# Side-chain substitutions in a minibinder against a histidine kinase/HSP90-like ATPase domain

The target was a histidine kinase/HSP90-like ATPase domain-containing protein from the Bacteroidota/Chlorobiota group, possibly represented here by a single domain.

Target sequence: MGSIASPLLDVRVPRSLSALEGLIASVRSALRPAKPHAVALKNIEFGIEEIFTNMVKYNPQGSPNVDVQMVLDTGRVRVDLIDPDSNEFNPWSRPTPEITAPLEDRRPGGLGIHLVKEMLTEVGYEYDNRKSIVTLIQVIH

Its site comprised helical surfaces around L17, from A38 to Y58 and from L111 to M119, together with a loop running from R106 to G110. The binder, a 79-residue miniprotein, faced this site with helices 1 and 3.

Starting sequence: DFEEELEELADELLLIILELINGKSSDEELKEEFMSIFEEAIDELSSSGDFSDDFEFFLVEVSAIYRFFMFLLEEKEKR

Predicted complex (target, then binder):
């Protein structure tokens, strides 16, 4: 596929929780003309919230901004959350949490990322030269 | 420890979401359980008196979980 897709969204977002509401509003507004299924839109919003908040929480000394790019191609939305200066950490490589394990044997955390993996069509991760790209893909029809 | 307790509450809420998605439980029972744990999480936040970044991250997380659960419950009721 060699086509050039015009982005629906291409923004530089401050590395701060205060930027989250504006980011989600921008995503919702950019997708509105495509009339996504309500569940698909909610999955995208939840996935973006989980990944963005993790970048703020676990890389607080990273670059001042995270880049967010969104494209739509043939009924599939791709969102890339780009952390320009981070250590390598693939959020998708964590083991599936053992739901039946006793609480003291389970490590807290990770279930939000597990839910994103379950709900979205596809997820991805690329890392090169300190730059992390976390990809969320959702079929919107 | 306070942070660990909050993370455990968030995990309990997420497990209820997974049960709702996977289907065999009564939606009303899941809602009651969710709201009980959610209220406990809010009580822990209110009583802390600490407005650190960890507090703010947990508040954002719990709010997102709440909104997602209510959305899914509402969508399931339309069927």

Each design made substitutions in the template, meaning the best binder up to that point. All structures and binding outcomes were computational predictions, and none was measured.

1. E to L at position 8, in helix 1, left predicted binding unchanged. The glutamate had grazed target L103 and P108. Leucine rested against P108, but binder D11 lost its contact with that proline, so the interface may simply have traded partners. The template kept E8.

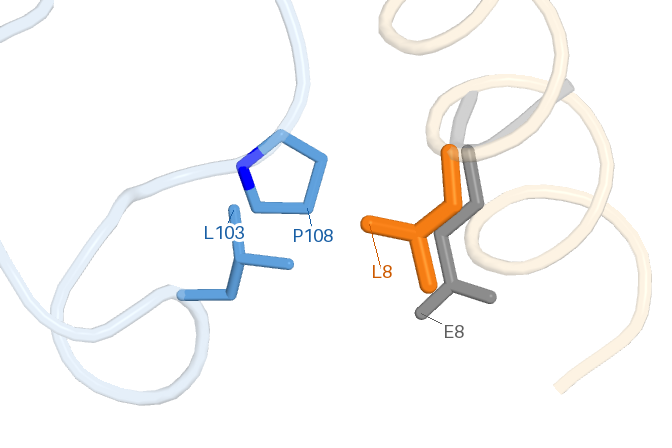
E to L at position 8 near target L103 and P108, with the old side chain gray, the new one orange and target residues blue. Only one of the repeated predictions is pictured each time, with dashes for its possible hydrogen bonds; the text counts only contacts that most of the models share.

2. With D to E at position 11, in helix 1, computed binding went down. Aspartate had touched target P108 and L111 and hydrogen-bonded to the backbone of G109. Of these partners the longer glutamate kept only L111, forming a salt bridge with target R106 instead, while binder E7 lost its bridge to target K57. The same charge with more reach apparently fitted the loop less well, and D11 stayed.

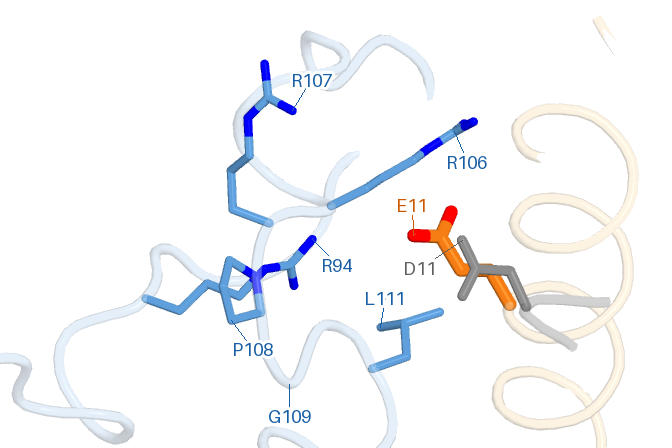
D to E at position 11, with target R106, P108, G109 and L111.

3. E to D at position 56, in helix 3, was predicted to be neutral and was not adopted. Glutamate had lain against target L17, which the shorter aspartate hardly reached, suggesting that this contact contributed little.

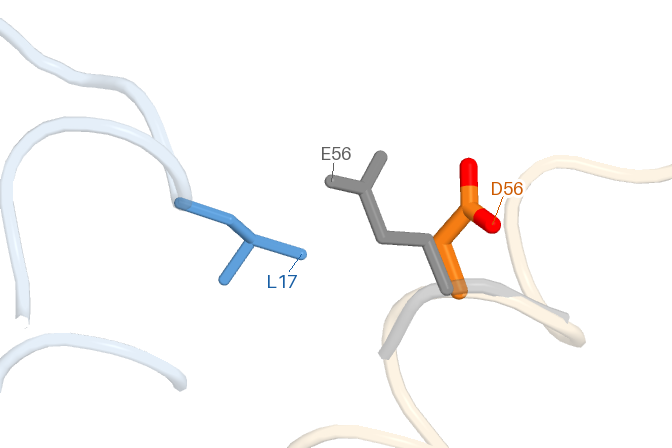
E to D at position 56, beside target L17.

4. The design combining D to W at position 11 with A to N at position 64 scored below the template. Tryptophan met target P97, R106 and L111 but gave up the hydrogen bond to G109. In helix 3, asparagine sat more firmly than alanine against target F46 and E49 and hydrogen-bonded to E50. Binder L14 and L18 lost contact with target G112 and H114, respectively. Neither substitution could be blamed alone, and both were dropped.

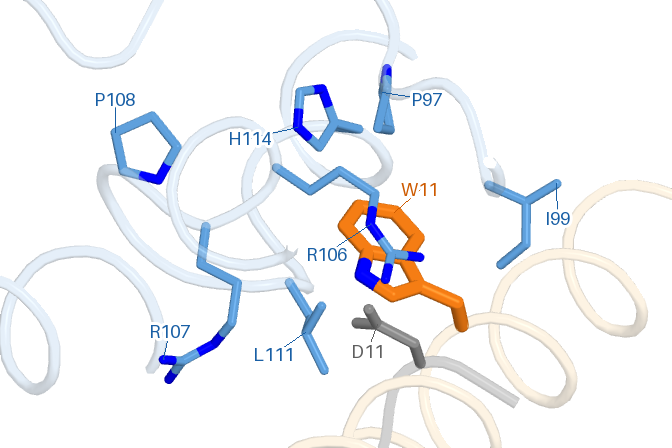
D to W at position 11, with target P97, R106, P108 and L111.

5. F to Y at position 68, in helix 3, was predicted to strengthen binding. Phenylalanine had sat among target K42, F46, L115 and M119. Tyrosine kept all but M119 in this model and added a hydrogen bond to target N43. Its hydroxyl probably helped by meeting a polar partner at the edge of a largely nonpolar patch. Y68 entered the template.

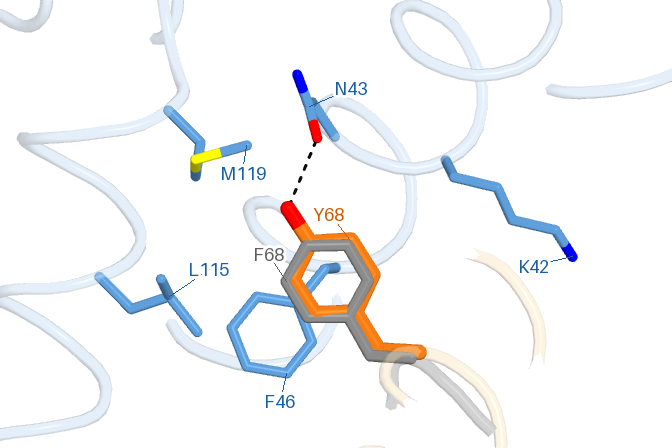
F to Y at position 68, among target K42, N43, F46, L115 and M119.

6. L to I at position 14, in helix 1, improved predicted binding and was carried forward. Isoleucine preserved leucine's contacts with target L111 and G112 and also reached L115. Nearby, binder D11 gained contact with target G109 and a hydrogen bond to the L111 backbone, although binder L18 lost target H114. Branching closer to the backbone may have seated the helix better.

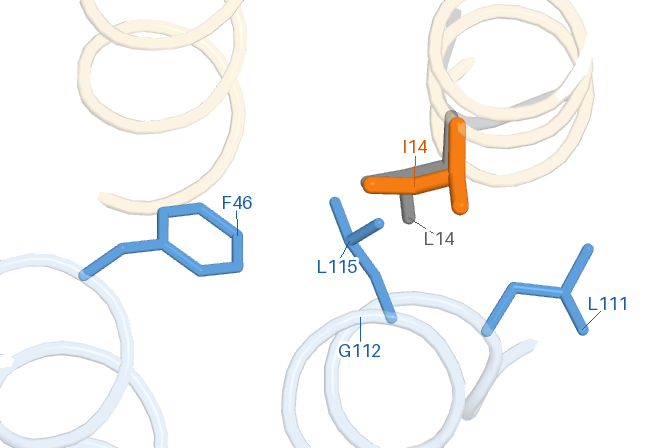
L to I at position 14, with target F46, L111, G112 and L115.

7. After N to K at position 22, in helix 1, predicted binding was unchanged. Neither side chain made lasting contact with the target, so the added charge had no evident partner. N22 remained.

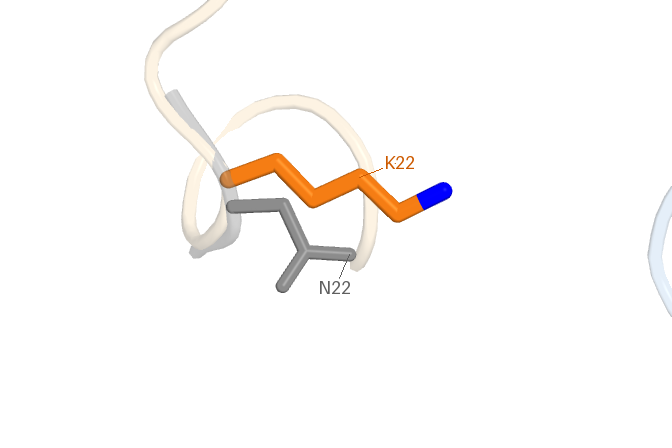
N to K at position 22, with no target residue near enough to be drawn.

8. With I to V at position 21 and E to K at position 61, computed binding went up. Valine in helix 1 touched target M119, as isoleucine had. In helix 3, glutamate had placed a negative charge close to target E50, whereas lysine formed a salt bridge with it. Target K57 also switched partners from binder E7 to D54. Turning repulsion into attraction seemed the likeliest explanation, but neither substitution was tested alone. Both joined the template.

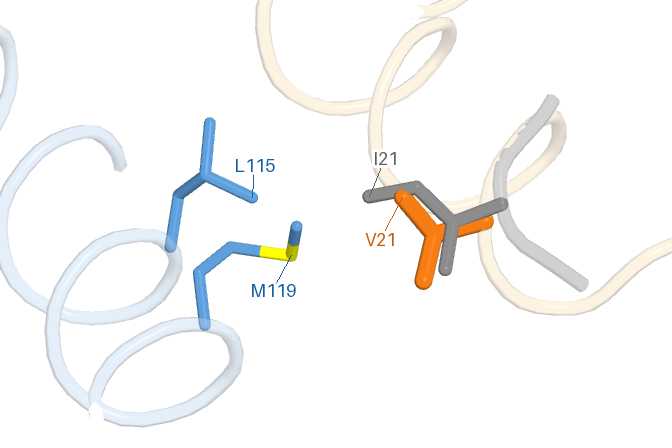
I to V at position 21, near target L115 and M119.

9. E to R at position 8 scored about level with the template and was not kept. Glutamate had only brushed target L103, and arginine found no stable partner. Binder D11 lost its hydrogen bond to target G109 without evident cost, a hint that this bond was dispensable here.

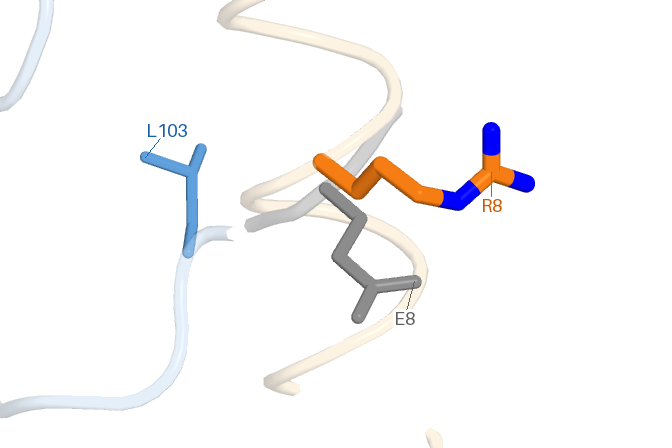
E to R at position 8, near target L103.

10. Together, E to K at position 7 and E to R at position 8 were predicted to be neutral. Lysine lay against target P108 and G109 just as glutamate had, and arginine now reached P108. This part of helix 1 seemed indifferent to charge, perhaps because those loop partners were uncharged. The template stood.

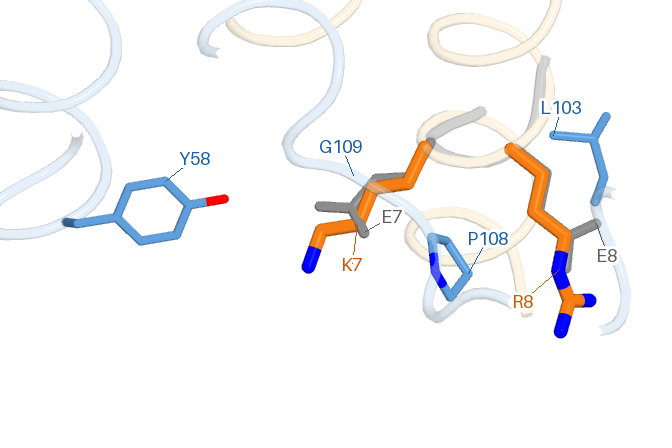
E to K at position 7 and E to R at position 8, with target Y58, L103, P108 and G109.

11. Pairing E to R at position 8 with I to A at position 14 left computed binding about the same. Arginine had no steady contact, and alanine kept target L111 while losing G112 and L115. The contacts did not explain this tolerance, which cast doubt on L115 contact as the source of isoleucine's earlier advantage. Neither substitution was retained.

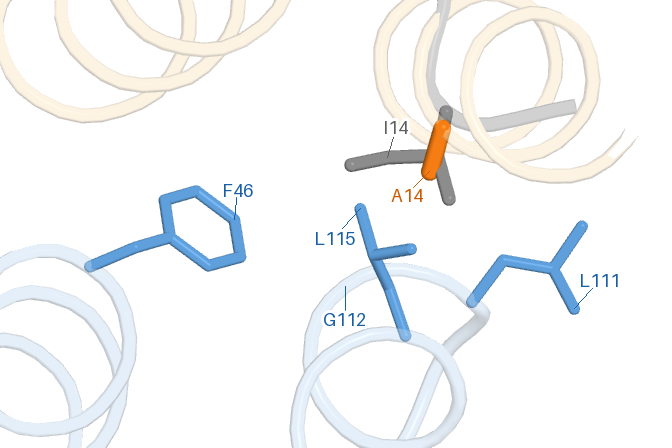
I to A at position 14, with target F46, L111, G112 and L115.

12. D to W at position 11, combined with F to I at position 71, was predicted to be deleterious. Tryptophan again exchanged the hydrogen bond to target G109 for contacts with P97 and R106. In helix 3, phenylalanine had spanned target A38, V39 and K42, but the smaller isoleucine reached only K42. Binder E3 also lost its salt bridge to target K57. Either substitution could have been responsible, and both were discarded.

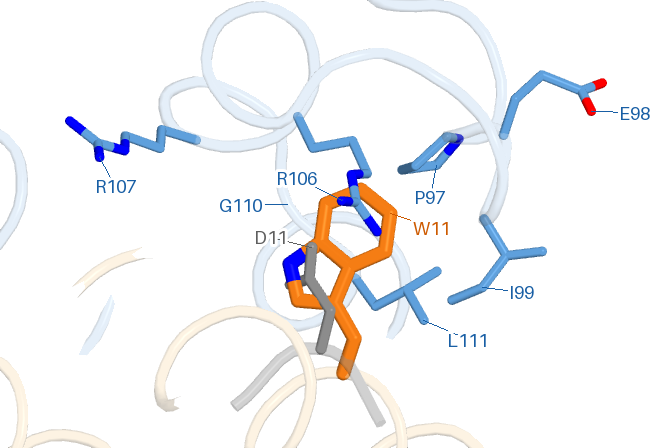
D to W at position 11, with target P97, I99, R106 and L111.

13. D to V at position 11 reduced predicted binding. Valine touched target R106 and L111, but lost aspartate's contact and hydrogen bond with G109. A branched, nonpolar side chain was presumably a poor match for the loop's polar backbone, and the template kept D11.

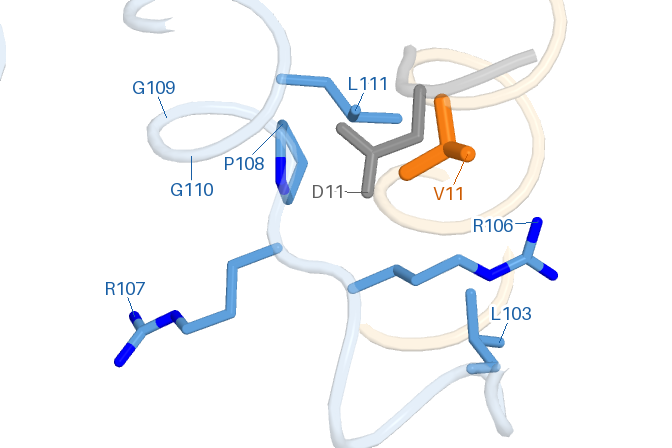
D to V at position 11, with target R106, P108, G109 and L111.

14. Y to H at position 68 was predicted to weaken binding. Histidine preserved the hydrogen bond to target N43 and the contacts with K42, F46 and M119, but its smaller ring missed L115. Some helix 1 contacts also disappeared. Tyrosine stayed, its advantage possibly being that it combined phenylalanine's reach with a hydrogen bond.

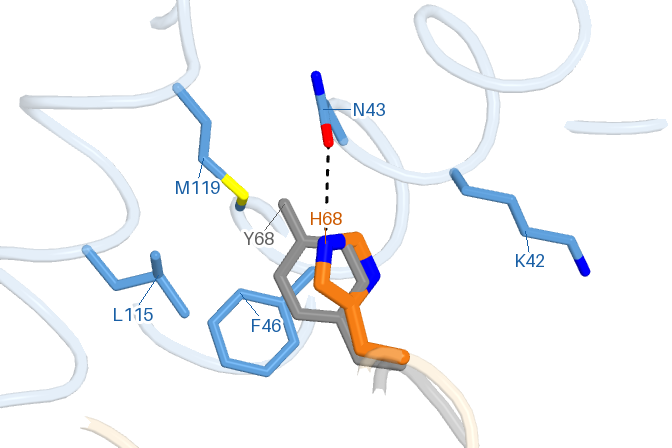
Y to H at position 68, among target K42, N43, F46, L115 and M119.

15. With D to I at position 54, in helix 3, computed binding held steady. The salt bridge to target K57 gave way to a glancing contact, while binder D11 gained a bridge to target R106 and lost its bond to G109. The K57 bridge was perhaps minor, or its loss was offset. D54 remained.

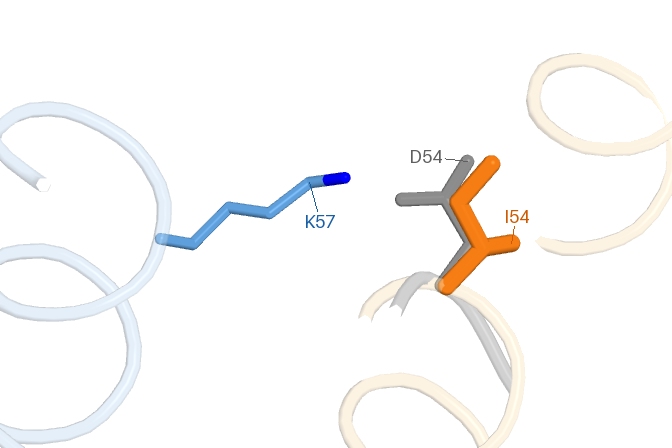
D to I at position 54, beside target K57.

16. A to S at position 64 was predicted to be neutral and was left out. Alanine had skimmed target F46 and E49, and serine hydrogen-bonded to E49. That gain may have been cancelled by binder R67 coming close to the like-charged target K42, or by contacts lost along helix 1.

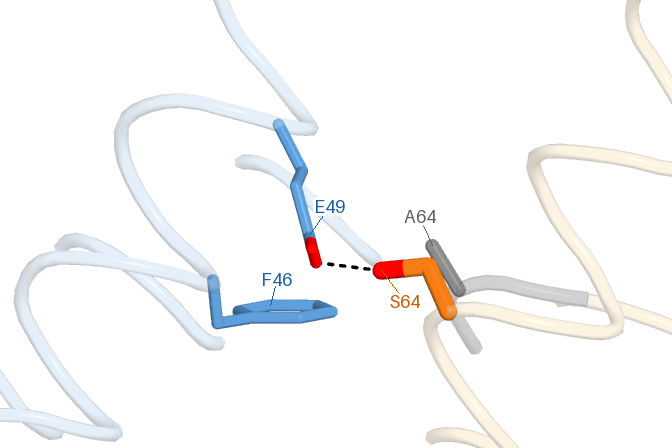
A to S at position 64, near target F46 and E49.

17. V to T at position 60, in helix 3, left predicted binding unchanged. Valine had lightly touched target L20 and T53, and the similarly shaped threonine did the same while also grazing L17. Such loose contact probably made the added hydroxyl unimportant. The template kept V60.

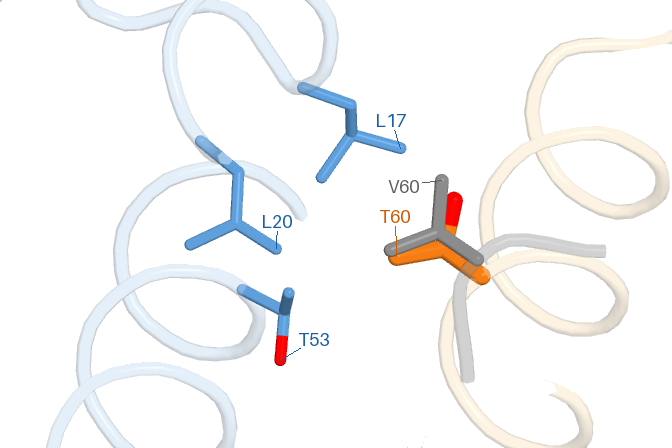
V to T at position 60, with target L17, L20 and T53.

The best overall was design 8, whose predicted binding was far above that of the start. It carried L to I at position 14, I to V at position 21, E to K at position 61 and F to Y at position 68, and its interface was modelled with confidence.

Final sequence: DFEEELEELADELILIILELVNGKSSDEELKEEFMSIFEEAIDELSSSGDFSDDFEFFLVKVSAIYRYFMFLLEEKEKR

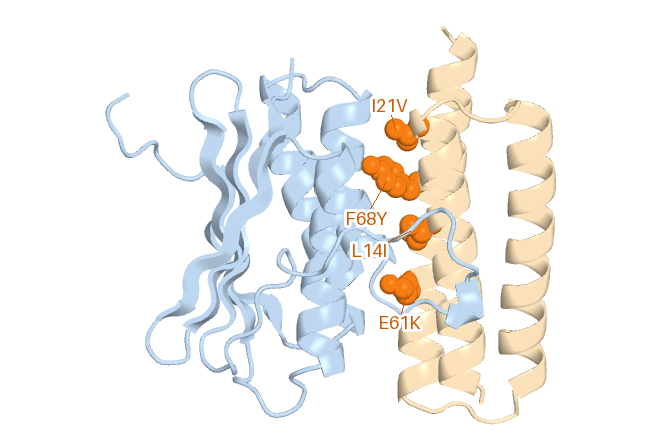
The final complex, with the target pale blue, the binder pale orange and side chains that differ from the start as orange spheres.

On binder helix 1, the predictions favored a short, polar aspartate at position 11 against target G109 and L111. Isoleucine was preferred to leucine at position 14, though alanine was tolerated in a paired design. Binder L15, I17, L18 and V21 extended a nonpolar face along target L111, L115 and M119.

On helix 3, they favored tyrosine at position 68, able to reach both target L115 and N43. Lysine at position 61, opposite target E50, and phenylalanine at position 71, over A38, V39 and K42, were supported only by paired substitutions. The salt bridge from binder R67 to target E49 went untested.

The substitutions tried at binder positions 7, 8, 22, 54, 56 and 60, and serine at 64, made little computed difference. The predictions argued against glutamate or valine at 11 and histidine at 68 and, less conclusively, against tryptophan at 11, an acid at 61 and isoleucine at 71.